Changing a nanobody against immunity protein Imm1

Target, immunity protein Imm1 (possibly one domain of it): MTFRSKETLDAWIEEFQQFGYPLVVKVIPQDGSLGRDTGLVGITMMNAQTVTYIEPDVPGGNTWRITFESRDTDLRLGAGGALALSTELAMVSALCAFLETKSHAFVGEDPADADELRPD

Starting nanobody: EVQLVESGGGLVQAGGSLRLSCAASGSISSRVYQRWYRQAPGKQRELVASITKSGGTSYVDSVKGRFTISRDNAENTLYLQMNSLKPEDTAVYYCWDLYYGGTWSEYWGQGTQVTVSS

Predicted starting complex, target first:
Amino acid sequence: MTFRSKETLDAWIEEFQQFGYPLVVKVIPQDGSLGRDTGLVGITMMNAQTVTYIEPDVPGGNTWRITFESRDTDLRLGAGGALALSTELAMVSALCAFLETKSHAFVGEDPADADELRPD
Amino acid sequence: EVQLVESGGGLVQAGGSLRLSCAASGSISSRVYQRWYRQAPGKQRELVASITKSGGTSYVDSVKGRFTISRDNAENTLYLQMNSLKPEDTAVYYCWDLYYGGTWSEYWGQGTQVTVSS
């Protein structure tokens, strides 16, 4: 099982964003104290209001999966809105692929750093 | 704003059972993950159990087979059924919810004390 800290995932996100992708993301640590993988990457979708996040398919795995959760209401867009959403989805896809590439090259970390579990 | 309130803690003898509850209140948009954590004196807070939106569960090895996480979505309440309790389970137990309502938000309960006497 490969551990990836919040600091590591933040650095990967920063590297990805230097390619000019204006995606708004938040890394949410899942469990550094149990030797399991970190990383729920929350996406702020600007064009859909759909709850969207990326996480490893299995703990410690190198395959990441994008979840678009079910909606309570219809999404209605004009042609311009649909184009904007299409561009945004391409960026989310690119981020997922980037995370997979970084994960395949990564050797892991010590999961002792669980400080981000404290309440603010 | 969401408020989480734990209940069901107390003093119990080893081998006993307790059921913790975590009631969510206030406005919420979407709940993504729910968890129970615990913190024993002088130790780091640790994850005990998780439940995903789809209902997938996971547990720390020391509680597998003894503890069960569940939820009642209609009542916005998270549960932890704790059986075969050991003195090592003595801790303050916290619930944790992850929400998305235009931004990502984490909410913590105030904690409930569980004390297991030998």

The site was a set of target strands bearing Lys26, Gly42, Tyr53 and Glu55, bordered by loops bearing Ile28, Gln30, Leu40 and Val51. The nanobody met it with its three CDR loops and some framework residues. Numbering is sequential along each chain rather than antibody-specific. Every structure and binding effect here was computed, not measured. Each design changed the nanobody and was compared with the current lead, initially the starting sequence.

The first design was Ser30Ile/Val32Ile/Lys53Tyr/Trp104Lys. In CDR1, Ser30 had grazed the target's Val51, and Val32 had rested on its Val51 and Tyr53. Lys53 in CDR2 had met target Glu69, while Trp104 in CDR3 had covered target Lys26, Ile28, Gly42, Val51 and Tyr53. The set was computed to be unfavorable and gave no reliable pose. Lysine probably suited that largely nonpolar patch poorly.

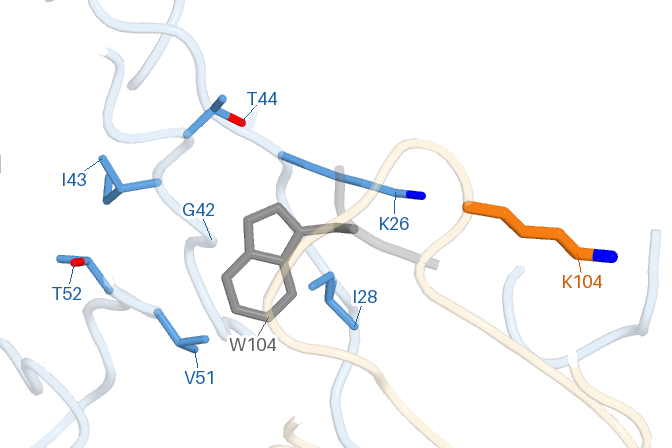
Trp104Lys laid onto the earlier pose, with the old side chain gray, the new one orange, and target residues including Lys26, Ile28 and Val51 blue. Dashes in these pictures mark polar contacts in a single prediction; the text counts only contacts that most of the models share.

Ser30Gly/Ser58Glu/Trp104Phe/Glu106Asp shrank the same tryptophan. It also altered Ser30, CDR2's Ser58, which had no steady partner, and CDR3's Glu106, which had brushed target Lys26. This was expected to hurt. The pose was too uncertain to suggest why.

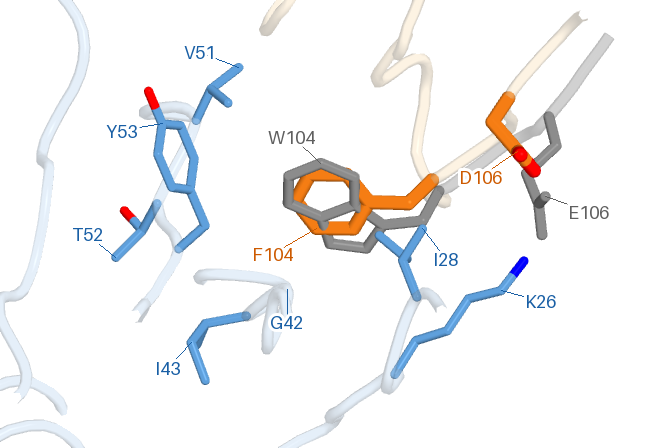
Trp104Phe and Glu106Asp near target Lys26, Ile28 and Val51.

Leu98Gln/Glu106Pro replaced Glu106 and a CDR3 leucine that had leaned on target Ile28. The pair was computed to be unfavorable, with no dependable pose. Glutamine may have weakened a hydrophobic contact, or proline may have strained the loop.

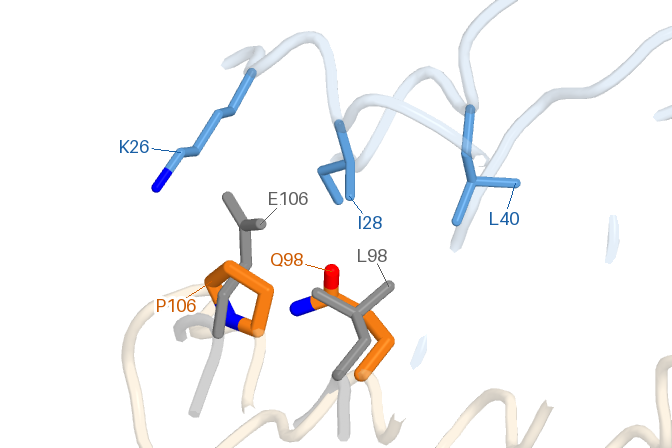
Leu98Gln and Glu106Pro near target Lys26, Ile28 and Leu40.

Tyr33Thr/Tyr100Leu removed two rings. Tyr33 in CDR1 had touched target Leu40 and hydrogen-bonded to its Glu55, and Tyr100 in CDR3 had lain against its Thr44 and Val51. The changes were expected to hurt. Placement became uncertain, perhaps because the shorter side chains could not reach those partners.

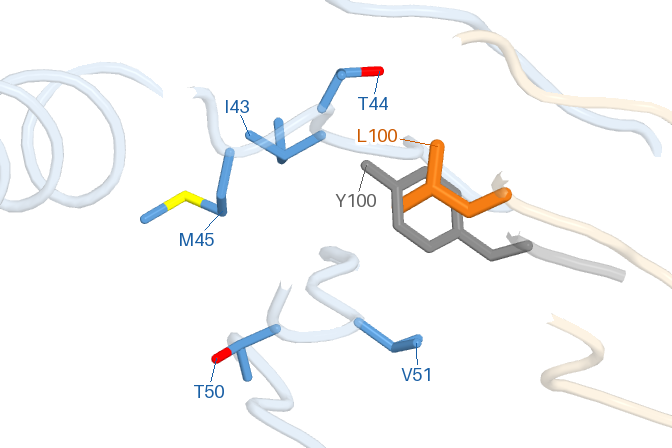
Tyr100Leu near target Thr44 and Val51.

Ser30Gly/Arg35Glu/Leu98Phe/Tyr100Ala revisited three positions and reversed the charge of Arg35, a CDR1 residue that had touched target Gln30. The computed effect was unfavorable. With no credible pose, the charge reversal could not be separated from the reshaping of CDR3.

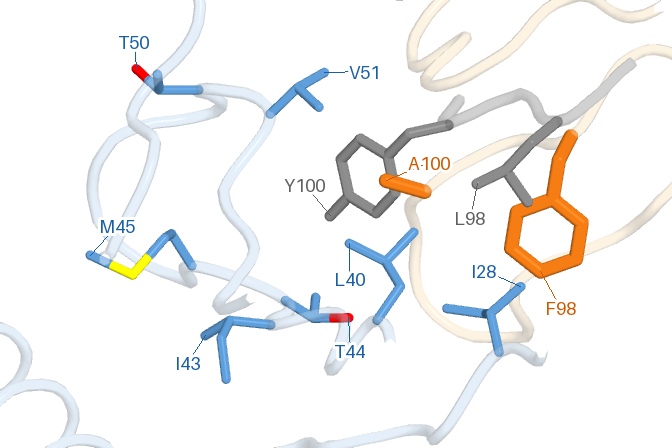
Tyr100Ala and Leu98Phe near target Ile28, Leu40 and Val51.

Val32Ser/Thr103Asp/Trp104Phe/Glu106Asp altered the valine beside target Val51 and Tyr53, the uninvolved Thr103 in CDR3, and the tryptophan and glutamate near target Lys26. The combination was computed to be favorable and became the current lead. The nanobody shifted. Phe104 lay against target Ile28, Gly42, Ile43 and Val51 and made a backbone hydrogen bond to Lys26. Asp106 met target Ile28, while Ser32 and Asp103 made only light contact. Arg35 gained a salt bridge to target Glu55, and framework Tyr37 a hydrogen bond to target Gln30, although Trp96 and Leu98 loosened from target Ile28. These polar links may explain the gain. Trp104Phe and Glu106Asp had also appeared in an unfavorable set, so their context evidently mattered.

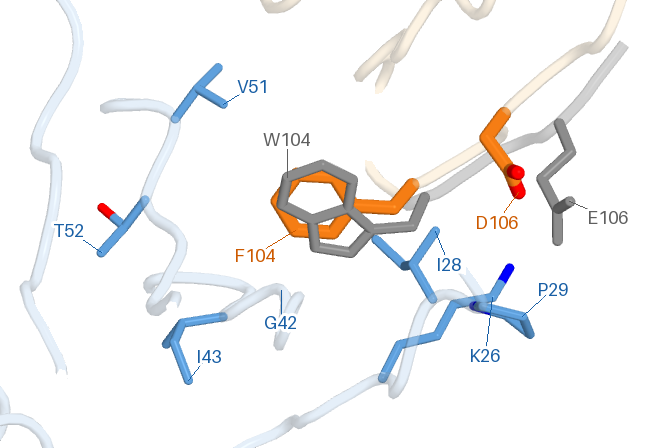
Trp104Phe and Glu106Asp near target Lys26, Ile28 and Ile43.

In Arg35Leu/Leu98Phe, the arginine had bonded to target Gln30 and Glu55, and the leucine had skimmed its Ile28, Leu40 and Tyr53. The pair was expected to hurt badly and yielded no trustworthy pose. Leucine could not supply the arginine's polar bonds, and phenylalanine may have crowded the interface.

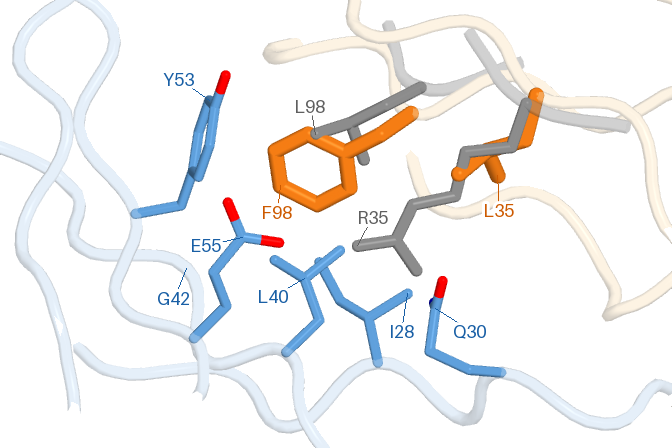
Leu98Phe and Arg35Leu laid onto the earlier pose, near target Gln30, Tyr53 and Glu55.

Ser54Arg/Asp106Leu replaced a CDR2 serine that had grazed target Ser70 and the aspartate against target Ile28. It was computed to be strongly unfavorable. The pose was unresolved, and one possibility was that arginine was too bulky beside the target's loop.

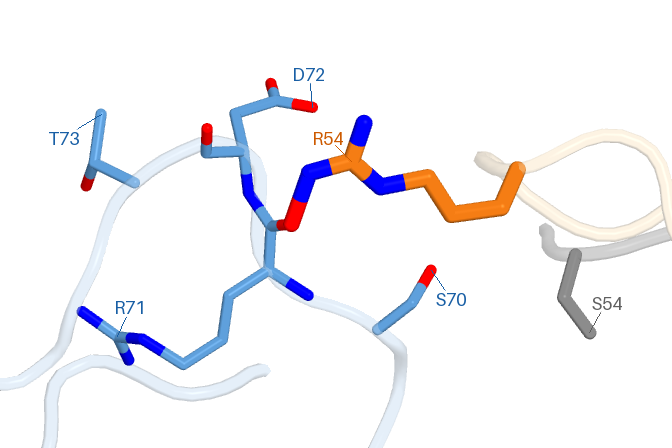
Ser54Arg near target Ser70, Arg71 and Asp72.

Ser54Gly/Ser58Glu trimmed that same serine and put a charge on the unpartnered position 58. These changes were expected to help, and the design became the current lead. Gly54 still brushed target Ser70, Glu58 formed a salt bridge with target Arg65, and framework Leu47 reached target Pro59. The charge pair was a plausible cause, though glycine may also have relaxed CDR2.

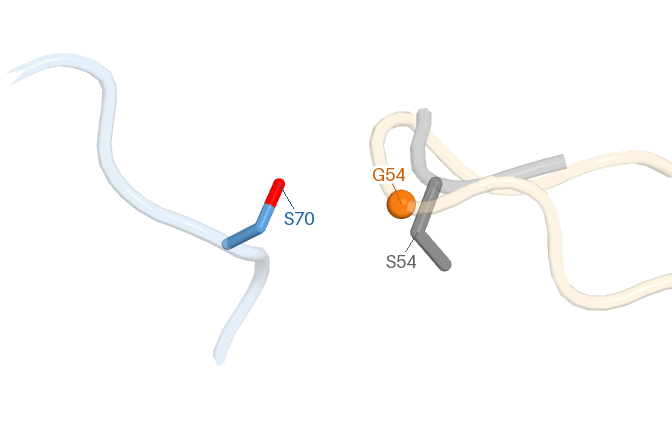
Ser54Gly beside target Ser70.

Ser29Asn/Tyr33His changed a CDR1 serine with no steady contact and the tyrosine that now touched target Tyr53 and hydrogen-bonded to its Glu55. The computed result was unfavorable. Asn29 found no partner, and His33 lay against target Tyr53 and hydrogen-bonded to it. Histidine lost target Glu55, and Leu47 left target Pro59, but whether either loss mattered was unclear.

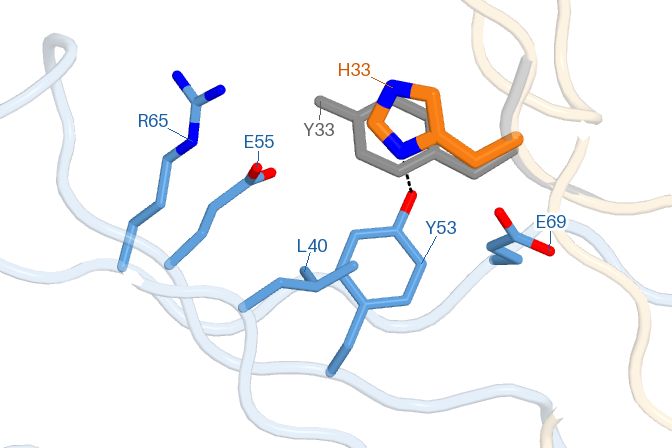
Tyr33His near target Tyr53 and Glu55.

Thr52Ala/Trp96Lys/Tyr100Trp/Phe104Tyr altered a CDR2 threonine that had skimmed target Tyr53, along with three CDR3 rings. Trp96 had rested on target Gln30 and Leu40, Tyr100 on target Val51, and Phe104 on the patch around target Gly42. Together they were expected to hurt greatly. Tyr104 added hydrogen bonds to the backbone of target Ile43 and Thr52, and Trp100 added target Thr44. Lys96, however, only bonded to the backbone of target Pro29, and Tyr33 lost target Glu55. Losing the broad face of Trp96 may have outweighed the new bonds.

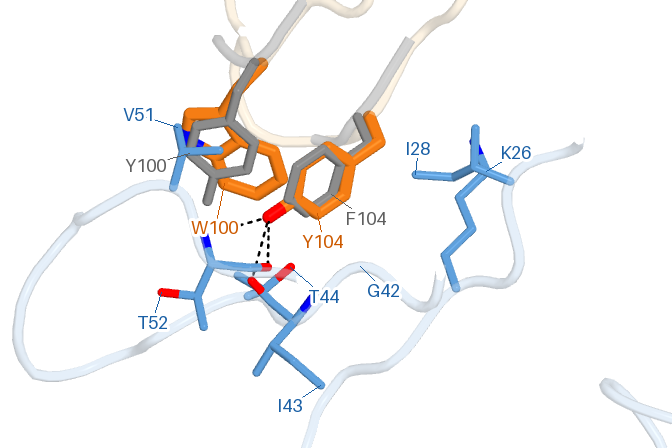
Phe104Tyr and Tyr100Trp near target Ile43, Val51 and Thr52.

Glu58Trp/Trp96Val changed the partner of target Arg65 and the ring against target Gln30 and Leu40. This too was computed to be strongly unfavorable. Trp58 touched target Pro59 but could form no salt bridge, Val96 had no steady contact, and Arg35 lost its bonds to target Gln30 and Glu55. The tryptophan at 96 may have helped seat that polar network.

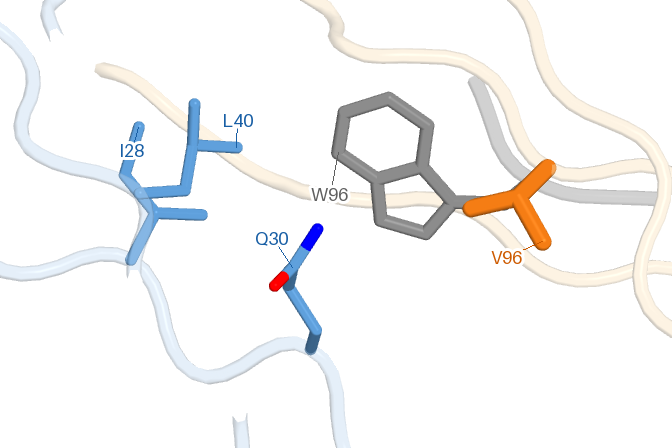
Trp96Val near target Ile28, Gln30 and Leu40.

Ser29Asp/Phe104Leu replaced the unpartnered serine and the ring spanning target Ile28, Gly42, Ile43 and Val51. It was expected to hurt. Asp29 made no steady contact. Leu104 kept the backbone bond to target Lys26, but of that patch it touched only Gly42, suggesting that it covered the surface less well than a flat ring.

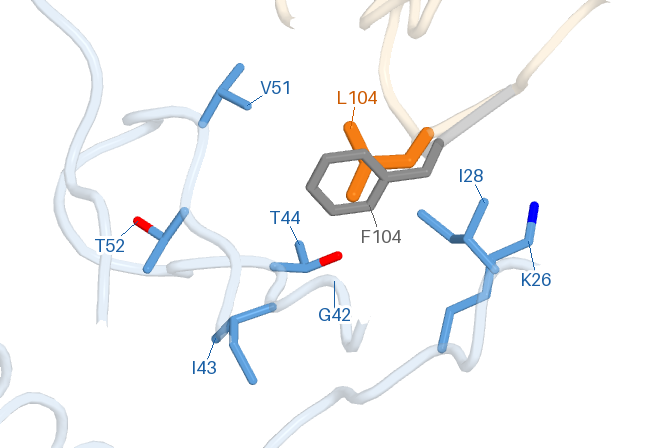
Phe104Leu near target Ile28, Gly42 and Val51.

Tyr33Arg/Gly102Tyr changed the tyrosine beside target Tyr53 and Glu55, and a CDR3 glycine that had grazed target Thr44. The computed effect was sharply unfavorable. Arg33 bonded to target Tyr53 and formed a salt bridge with its Glu55, while Tyr102 still only grazed Thr44. But the nanobody moved, breaking Tyr37's bond to target Gln30 and Glu58's bridge to target Arg65. The new charge pair apparently did not repay those losses.

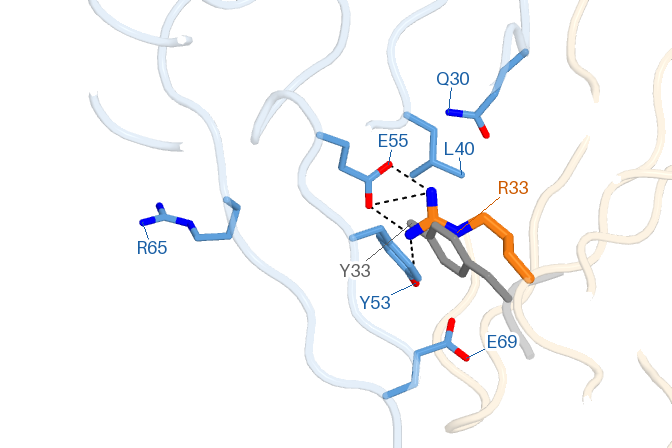
Tyr33Arg near target Tyr53, Glu55 and Arg65.

Ser30Gly/Gly56Ser altered CDR1 and CDR2 residues that had no steady contact in the current lead. The pair was computed to be about neutral and was not kept. Neither new residue engaged the target, which probably explained the small effect.

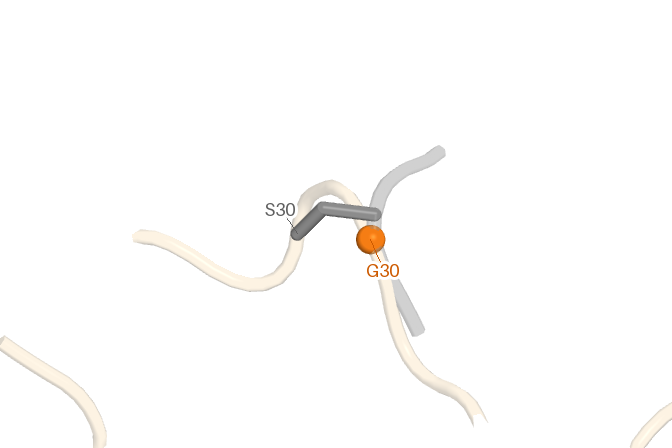
Ser30Gly, with no target residue close enough to draw.

Tyr33Glu/Asp103Ile replaced the tyrosine bonded to target Glu55 and an aspartate that had brushed target Lys26. The changes were expected to hurt severely. In a shifted pose, Glu33 paired with target Arg36, Ile103 met target Thr44, and Asp106 paired with target Lys26. Meanwhile Arg35 lost its bridge to target Glu55, and Tyr37 its bond to target Gln30. Repulsion between Glu33 and the target's Glu55 may have driven the move.

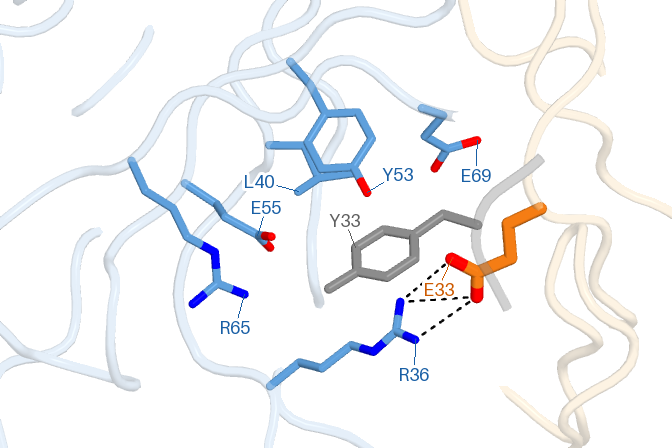
Tyr33Glu near target Arg36, Tyr53 and Glu55.

Ser30Gly/Tyr33Pro/Gln34Leu/Tyr99Met changed that tyrosine again, along with three residues lacking steady contacts. The set was computed to be unfavorable. Pro33 touched target Tyr53 without a hydrogen bond, and the other new residues stayed uninvolved. Leu98 left target Tyr53, Lys53 left target Glu69, and Glu58 came close to the like-charged target Glu55. Proline may have distorted CDR1.

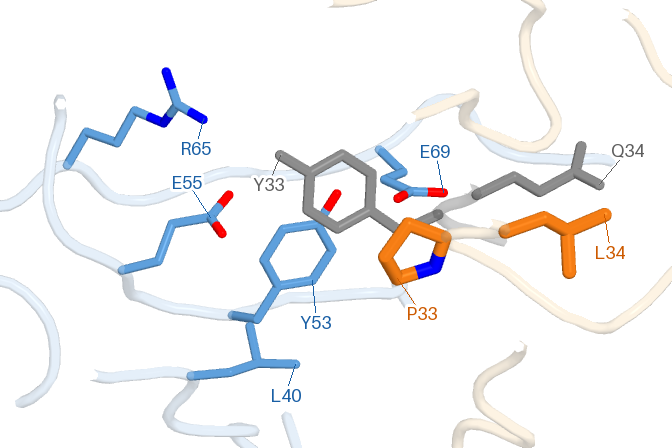
Tyr33Pro and Gln34Leu near target Tyr53 and Glu55.

Gly54Lys/Leu98Ile enlarged the glycine near target Ser70 and reshaped the leucine that now rested on target Ile28 and Tyr53. It was expected to hurt badly, and no reliable pose emerged. Either a long cation at 54 or a side chain branching nearer the backbone at 98 could have fitted poorly.

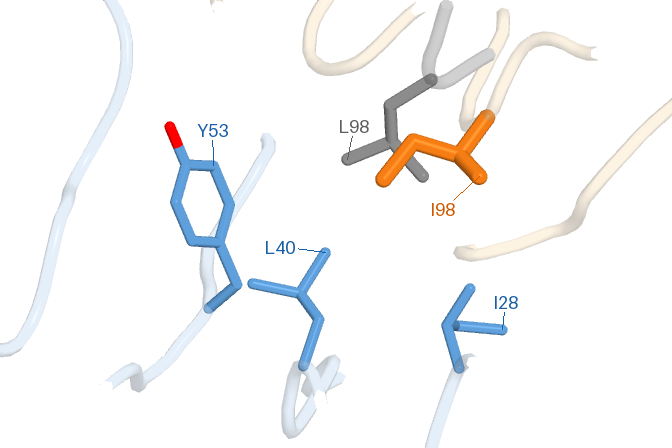
Leu98Ile near target Ile28, Leu40 and Tyr53.

Ser30Gly/Tyr33Asn replaced the unengaged serine and the tyrosine against target Tyr53 and Glu55. The pair was computed to be favorable and became the current lead. Asn33 lay against target Tyr53 and hydrogen-bonded to it, while Ser32 traded a hydrogen bond to target Glu69 for contact with target Val51. Ser30Gly had been part of a neutral design, making asparagine the likelier contributor. Histidine had made the same contacts in an unfavorable design, so contacts alone did not explain the gain.

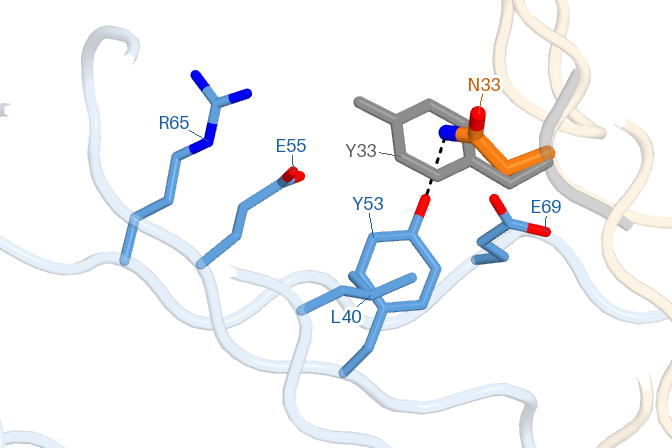
Tyr33Asn near target Tyr53 and Glu55.

This was the best design overall, carrying Ser30Gly/Val32Ser/Tyr33Asn/Ser54Gly/Ser58Glu/Thr103Asp/Trp104Phe/Glu106Asp. It was predicted to be far better than the start, and its interface was modelled with confidence.

Final nanobody: EVQLVESGGGLVQAGGSLRLSCAASGSISGRSNQRWYRQAPGKQRELVASITKGGGTEYVDSVKGRFTISRDNAENTLYLQMNSLKPEDTAVYYCWDLYYGGDFSDYWGQGTQVTVSS

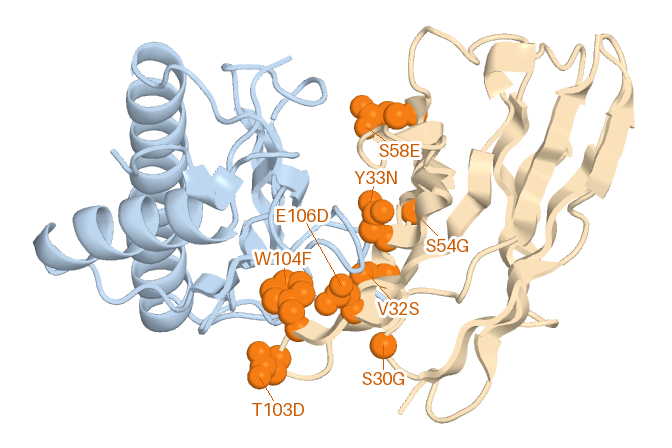
The final complex, with the target pale blue, the nanobody pale orange, and side chains that differ from the start as orange spheres.

Against this target, the predictions favored hydrophobic contacts flanked by matched polar groups. The nanobody's Phe104 supplied a flat ring for target Ile28, Gly42, Ile43 and Val51. Trp96 supplied a large one for target Gln30 and Leu40, while Leu98 met target Tyr53 and Tyr100 met target Val51. On the polar side, Arg35 paired with target Glu55 and joined Tyr37 in bonding to target Gln30. Glu58 paired with target Arg65, and Lys53 with target Asp72. Position 33 did best with a small, neutral amide beside target Tyr53, and position 54 with glycine.

The predictions disfavored designs that replaced Arg35, Trp96 or Leu98, put a charge at 33, placed a long cation at 54, or removed the ring at 104. Because changes always came in groups, these preferences remained inferences. New salt bridges and hydrogen bonds did not rescue designs that gave up the established ones.